# Reshaping a minibinder against a Big-1 domain-containing protein

The target is a Big-1 domain-containing protein from Enterobacteriaceae.

Target sequence: MQSIGYTPIQERANVGTQEINCIDFCVKEGDTPVGGLTLSFLCNGHARLSHTTQVTDKQGIARVYLASETKEDVSIKAFYYDRGELNFQYAIVNFI

Starting binder: SKKSFSEIVLEYLKEDAKNIKKMFKEGMENGDKEQLEQVKKLVKQNQEHYEYYLKKRGFKFED

Modelled complex:
């Protein structure tokens, strides 16, 4: 079964357009990276993402950049459909 | 010659619209109402984020 993990470059980010924050989403089947998989992203907050979709690389990683003008905790749902089945995970970033 | 971060992101979001349209077509073909609702949210978000970065492009820095 495939799973989605994430690694934020930083857990906290500064508001403004000059501050680039980044999240690495990782997809694995067991311990094996899944490359070439298109992920979709829904943001529950006022962060503005560089991608609405992104394809995993050979290490199973899809990198997404984000910025915000609002101080808040933002959750980002990363998901994909596999034969009609929804697979998803949330990432949380605190904008200060 | 060099694009700002905002200009690069605008190209990403334009390409993303194509992938979102594919997801919509698949949801319609499969009759998957939950997938269609998620796709509608993606379309709205994609446009909102595009408009944000479009506005930021208008305030380019000289450096």
């Amino acid at each position: 079964m495939q799973s989605i993990g994430y690694t934020p470059i930083q857990e906290r980010a500064n508001v403004g357009t000059q501050e680039i924050n980044c999240i690495d989403f990782c997809v694995k089947e067991g311990d094996t990276p899944v490359g070439g998989l298109t992920l979709s992203f829904l943001c529950n907050g006022h962060a503005r993402l560089s991608h609405t979709t992104q394809v995993t690389d050979k290490q199973g990683i899809a990198r997404v950049y984000l910025a915000s003008e609002t101080k808040e905790d933002v959750s980002i749902k990363a998901f994909y459909y596999d034969r009609g089945e929804l697979n998803f995970q949330y990432a949380i970033v605190n904008f200060i | 010659s060099k694009k700002s971060f905002s200009e690069i992101v605008l190209e990403y979001l334009k390409e993303d619209a194509k992938n979102i349209k594919k997801m919509f077509k698949e949801g319609m073909e499969n009759g998957d109402k939950e997938q269609l609702e998620q796709v509608k949210k993606l379309v709205k978000q994609n446009q909102e984020h595009y408009e944000y970065y479009l506005k930021k492009r208008g305030f380019k820095f000289e450096d």

All structures and outcomes here are computed by a model, with nothing measured at the bench.

## Arginine in place of Asn30

Asn30, in the binder's first helix, has no stable partner on the target. With arginine there, the candidate ranks better and becomes the parent sequence. Arg30 rests against target Gly84, probably because its longer side chain spans a gap that asparagine cannot.

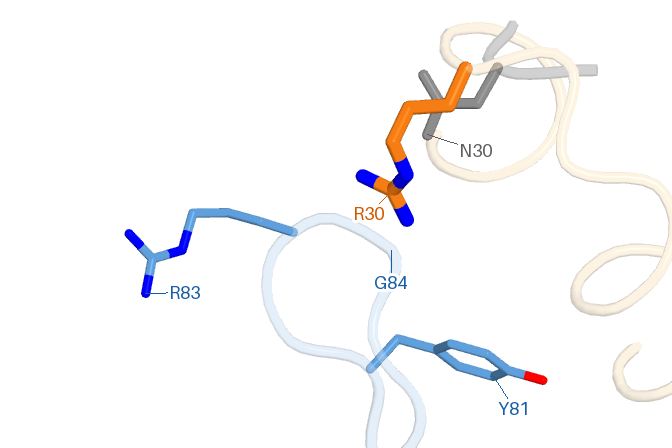
Arginine (orange) in place of Asn30 (gray), with target Tyr81, Arg83 and Gly84 (blue). Here and below, any dashes link polar atoms that lie close in one sampled model; the text follows the consensus of the predictions, so the two can differ.

## Tyrosine in place of Gln38

Gln38, in the binder's second helix, lies against target Phe79. Tyrosine leaves the ranking about level and is not kept. Its ring also reaches target Leu42, Tyr81 and Leu86, and it hydrogen-bonds to Lys77. The contacts do not explain why this broader footprint earns nothing.

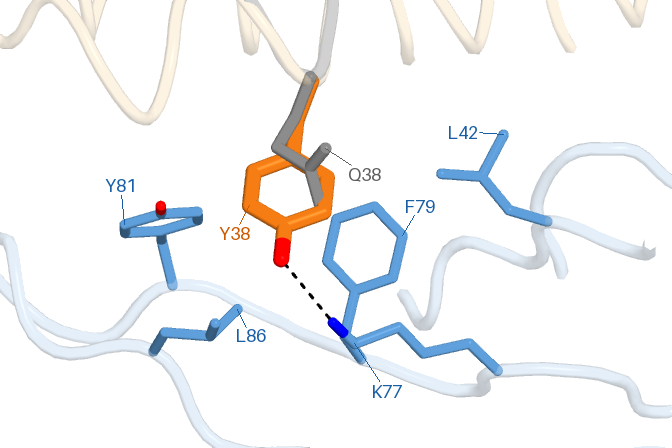
Tyrosine in place of Gln38, with target Leu42, Lys77, Phe79, Tyr81 and Leu86.

## Alanine at 9, asparagine at 32, leucine at 62

These replace binder Val9, which touches target Ser50, and two loop residues: Asp32, which grazes target Gly84, and the unengaged Glu62. The model finds binding far less likely, so the parent sequence stands.

Asn32 hydrogen-bonds to the target's Gly84 backbone, but Ala9 loses its contact, binder Leu13 leaves target His51, and binder Ile20 and Leu42 leave target Thr52. The smaller alanine may unseat the first helix, though its effect is not isolated.

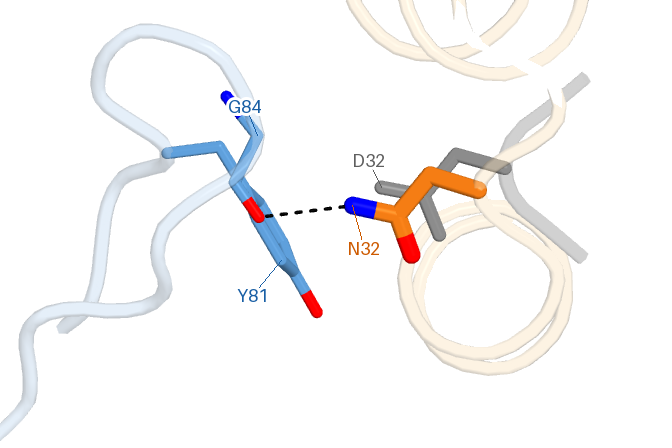
Asparagine in place of Asp32, with target Tyr81 and Gly84.

## Serine at 16, asparagine at 32, tyrosine at 38

Asn32 and Tyr38 return, with serine in place of Asp16, a first-helix residue that touches target His51 and hydrogen-bonds to Thr52 and Thr53. This candidate ranks better, and all three replacements carry forward.

Ser16 keeps those hydrogen bonds, Asn32 bonds to the target's Gly84 backbone as binder Arg30 lets go of that glycine, and Tyr38 covers its earlier patch. Removing two negative charges may make the interface cheaper to bury, but no single replacement can take the credit.

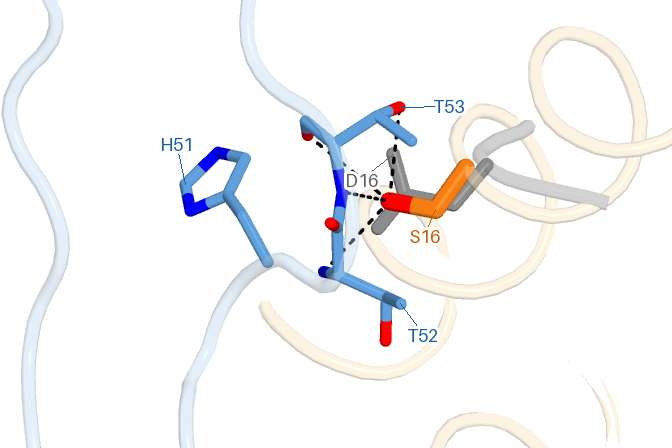
Serine in place of Asp16, with target His51, Thr52 and Thr53.

## Phenylalanine at 52, proline at 57, leucine at 62

Binder Tyr52, in the second helix, meets target Arg48 and Ala67 and hydrogen-bonds to Glu69, while the binder's tail residues Arg57 and Glu62 have no lasting contacts. Replacing all three makes little difference, and the parent sequence stays. Phe52, lacking the hydroxyl, retains only target Arg48, which suggests that the hydrogen bond is dispensable here.

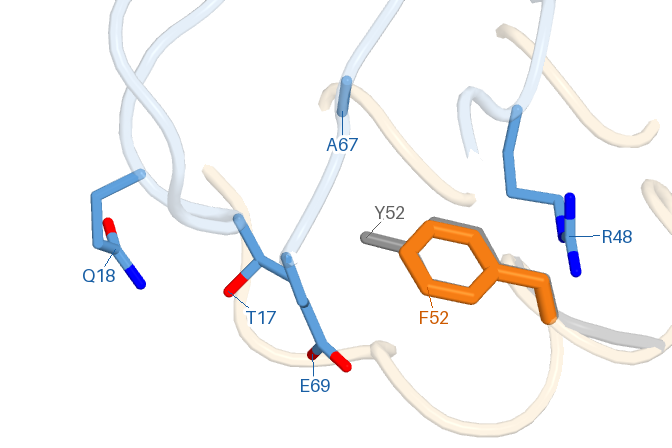
Phenylalanine in place of Tyr52, with target Arg48, Ala67 and Glu69.

## Threonine at 4, leucine at 23, serine at 49

Binder Ser4 is unengaged, Met23 leans from the first helix onto target Phe79 and Tyr81, and His49, in the second, touches target Arg48 and bonds to the Ala47 and Leu49 backbone. By the model, the triple replacement is more likely to bind, and it becomes the parent sequence.

Thr4 stays free, Leu23 only brushes target Ser40, and Ser49 keeps the bond to target Leu49. Binder Glu48 now reaches target Arg48, and binder Phe59 reaches target Gln18. The small serine may let its neighbours settle closer, though the three effects cannot be separated.

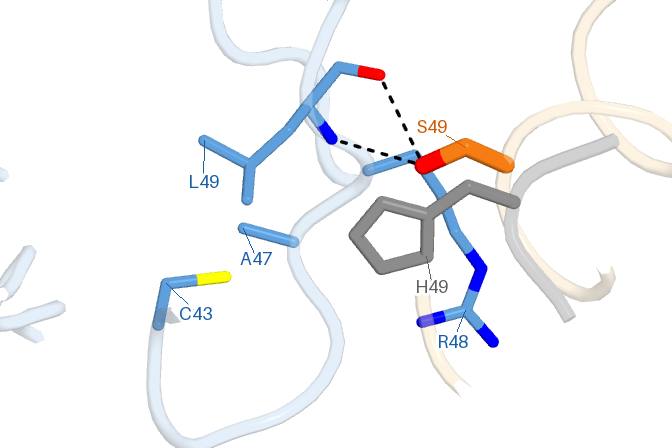
Serine in place of His49, with target Cys43, Ala47, Arg48 and Leu49.

## Tyrosine in place of Phe59

Phe59, in the binder's tail, lies across target Thr17 and Gln18. Tyrosine ranks about the same and is dropped. It hydrogen-bonds to the backbone of both residues, perhaps merely replacing bonds they would make with water.

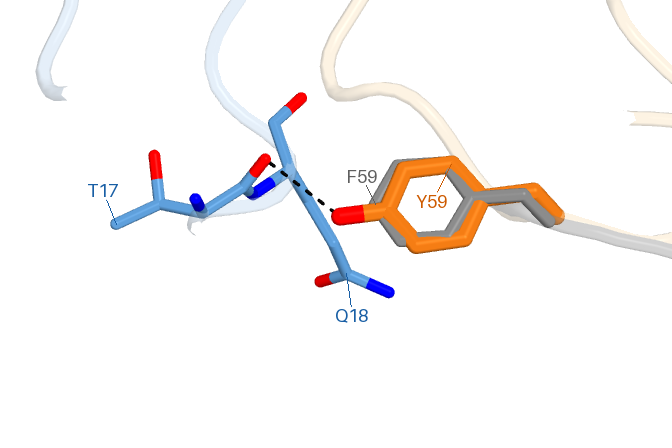
Tyrosine in place of Phe59, with target Thr17 and Gln18.

## Valine in place of Asn32

Asn32, in the loop between the binder's helices, hydrogen-bonds to the target's Gly84 backbone. Valine ranks far worse and is discarded. The model cannot place this candidate reliably. Valine's side chain offers no hydrogen bond, and its branching may also strain the turn.

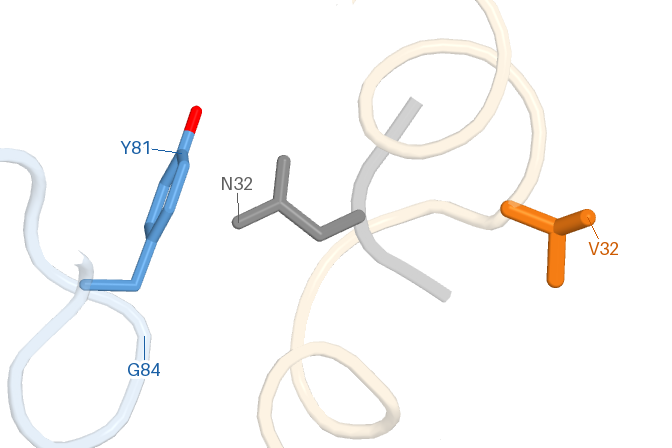
Valine in place of Asn32, overlaid on the earlier pose, with target Tyr81 and Gly84.

## Arginine in place of Gln35

Gln35, early in the binder's second helix, touches target Tyr81 and bonds to it through its own backbone. Arginine makes binding less likely in the model, so glutamine stays. Arg35 still touches the ring but loses the bond, and binder Arg30 parts from target Arg83. Another long, positive side chain may fit poorly in this corner.

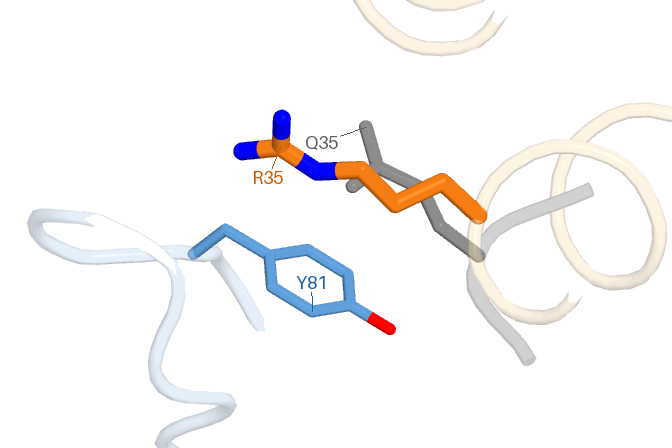
Arginine in place of Gln35, with target Tyr81.

## Methionine at 13, isoleucine at 15, glycine at 59

In the binder, Leu13 sits against target Ser50 and His51, Glu15 skims target Thr53, and Phe59 covers target Thr17 and Gln18. The candidate ranks far below the parent sequence, which is retained.

None of the new residues holds a contact, and binder Ser16 loses target Thr52. Both the first helix and the tail seem to lose support, and either could account for the fall.

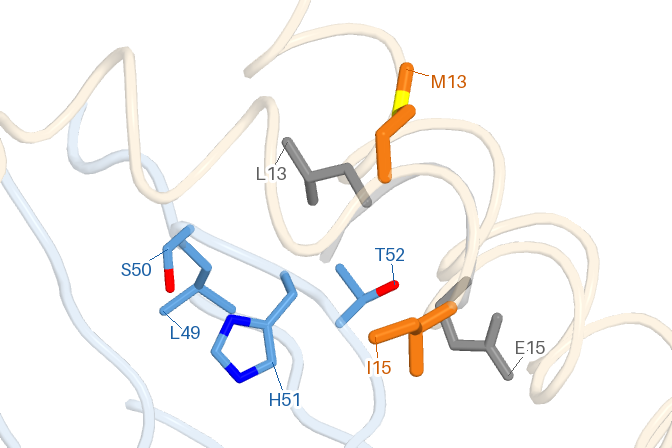
Methionine and isoleucine in place of Leu13 and Glu15, with target Leu49 through Thr52.

## Aspartate at 16 and 49, alanine at 62

Binder Ser16 and Ser49 bond to the target backbone, at Thr52 and Thr53 and at Leu49 respectively. Binder Glu62 by now pairs backbones with target Gln18, close to the like-charged Glu19. Predicted binding becomes far less likely, and nothing is kept.

Both aspartates preserve the backbone bonds, and Asp49 adds a salt bridge to target Arg48, but binder Glu48 loses that arginine and Ala62 disengages. Stripping water from two carboxylates may cost more than the bridge repays, or the loosened tail may be responsible.

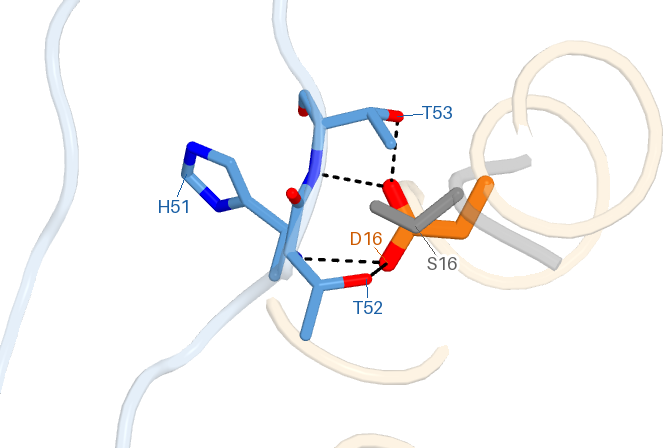
Aspartate in place of Ser16, with target His51, Thr52 and Thr53.

## Glutamine at 34, aspartate at 46, methionine at 49

The outgoing second-helix residues, Glu34, Asn46 and Ser49, hydrogen-bond to target Tyr81, Thr52 and Leu49 respectively. The result ranks far worse and is set aside. There is no trustworthy pose to read, but a charge against target Thr52 and bulk at binder position 49 are both plausible causes.

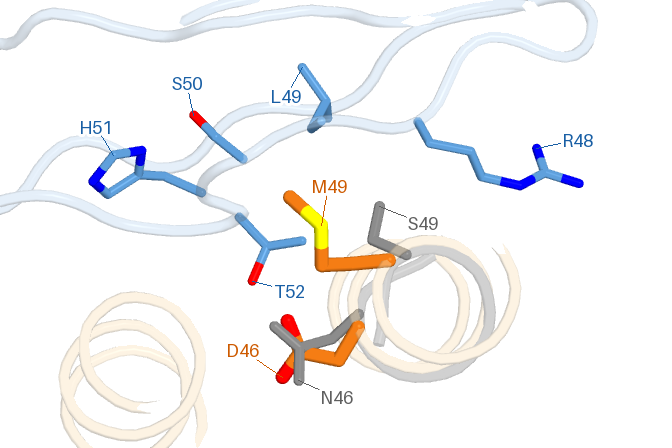
Aspartate and methionine in place of Asn46 and Ser49, overlaid on the earlier pose, with target Arg48 through Thr52.

## Lysine in place of Arg30

In the parent sequence, Arg30 lies along target Arg83 and Gly84. Lysine ranks worse, so arginine remains. Lys30 finds no stable partner, and binder Asn32 loses its bond to target Gly84. Since asparagine also trails arginine, the broad guanidinium group probably matters more than charge alone.

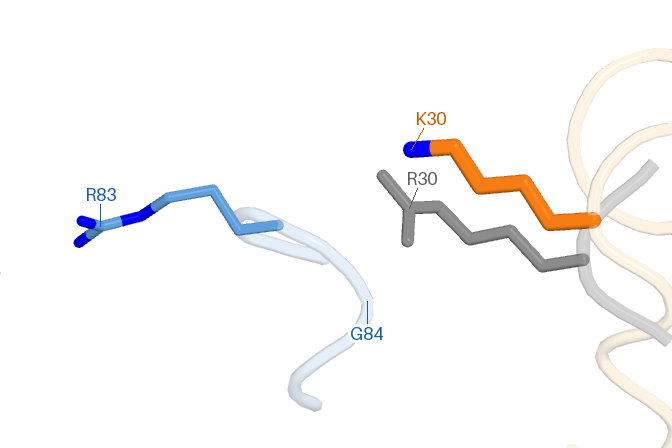
Lysine in place of Arg30, with target Arg83 and Gly84.

## Glutamine at 34, serine at 38 and 63

Binder Glu34 bonds to target Tyr81, Tyr38 covers the patch around target Phe79, and the binder's terminal Asp63 touches target Tyr65. By the model this candidate is less likely to bind, and it goes no further.

Gln34 shifts to target Leu86 and Ser63 comes free. Ser38 keeps target Phe79 and bonds to Tyr81, but gives up Leu42, Lys77 and Leu86. Uncovering that largely hydrophobic patch may contribute to the drop.

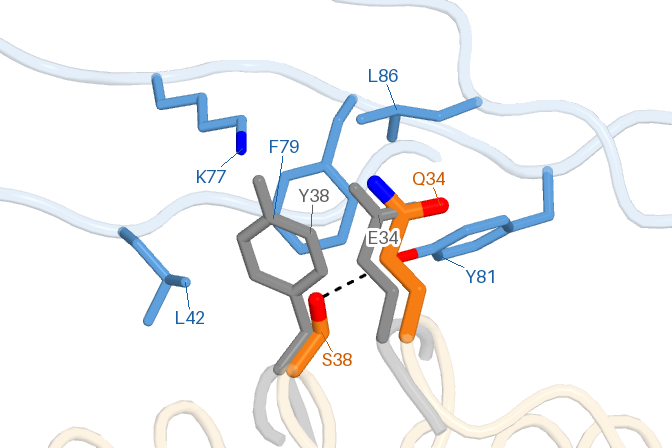
Serine and glutamine in place of Tyr38 and Glu34, with target Leu42, Lys77, Phe79, Tyr81 and Leu86.

## Isoleucine at 12, lysine at 38, alanine at 46

These remove binder Tyr12 from target His51, Tyr38 from the target's Phe79 patch, and Asn46 from its bond with target Thr52. The ranking is far worse, leaving the parent sequence unchanged. The pose is too uncertain to interpret, but two rings and an amide are gone, and Lys38 might repel target Lys77.

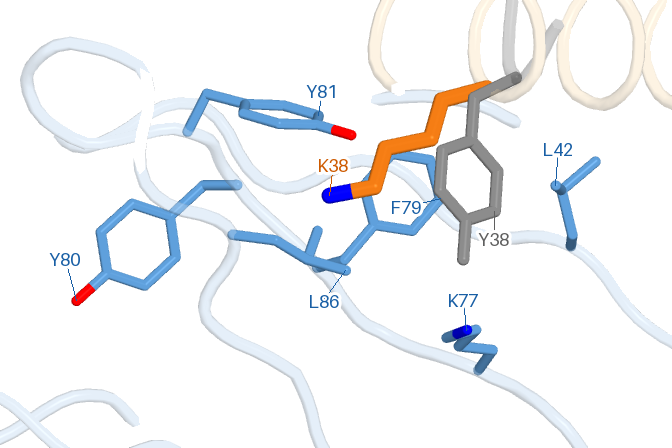
Lysine in place of Tyr38, overlaid on the earlier pose, with target Leu42, Lys77, Phe79, Tyr81 and Leu86.

## Alanine at 9, asparagine at 30, histidine at 49

Alanine replaces Val9 beside target Ser50. Binder Arg30, against target Arg83 and Gly84, and binder Ser49, bonded to target Leu49, revert to their starting residues. The model rates binding far less likely, and the candidate is dropped.

Ala9 still touches target Ser50 and His49 recovers its original contacts, but Asn30 disengages and binder Glu48 loses target Arg48. Losing Arg30 probably contributes, given the single replacements there. Both candidates with Ala9 fare badly, though neither tests it alone.

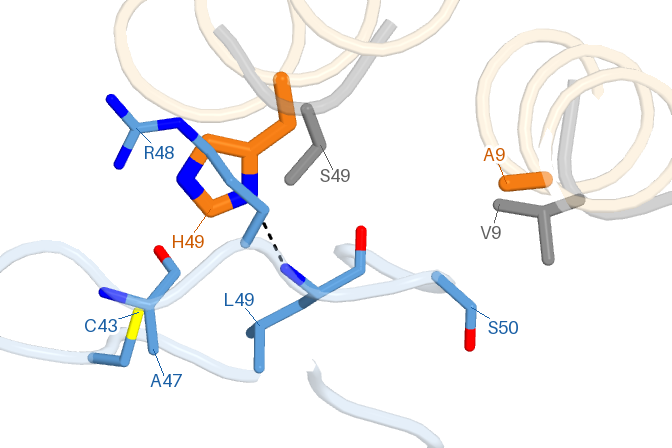
Histidine and alanine in place of Ser49 and Val9, with target Cys43 and Ala47 through Ser50.

## What this target wants from a binder

The best design carries Thr4, Ser16, Leu23, Arg30, Asn32, Tyr38 and Ser49. It ranks far better than the start, with a confidently predicted interface.

Final binder: SKKTFSEIVLEYLKESAKNIKKLFKEGMERGNKEQLEYVKKLVKQNQESYEYYLKKRGFKFED

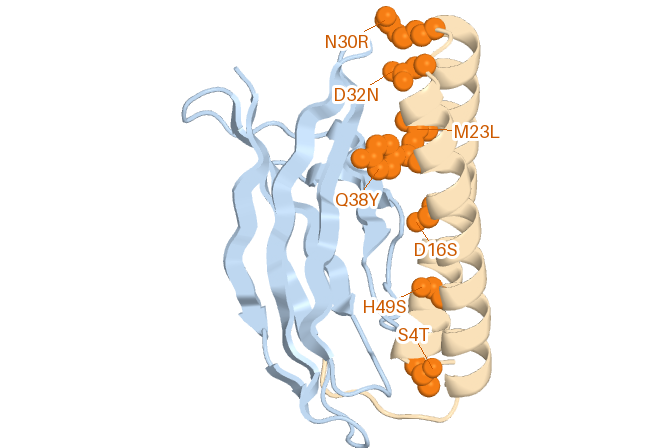
The final complex, with the target pale blue, the binder pale orange and side chains that differ from the start as orange spheres.

The predictions favor a first helix that lays hydrophobic and aromatic side chains (Val9, Tyr12, Leu13) over target Ser50 and His51. Along the target's Leu49 to Thr53 stretch they favor neutral hydrogen-bonding partners: small serines at binder positions 16 and 49, and asparagine at 46. Binder Tyr38 and Leu42 cover the patch around target Phe79, although tyrosine alone brings no gain, and an aromatic ring at binder position 59 rests by target Gln18. Much of this comes from combined replacements.

The clearest preferences, from single replacements, are for binder Arg30, Asn32 and Gln35, facing target Tyr81, Arg83 and Gly84. The predictions argue against lysine, valine and arginine at those respective positions and, more tentatively, against aspartate at 16, 46 or 49 and against trimming the side chains at 9, 38 or 59. Extra contacts alone do not reliably improve predicted binding.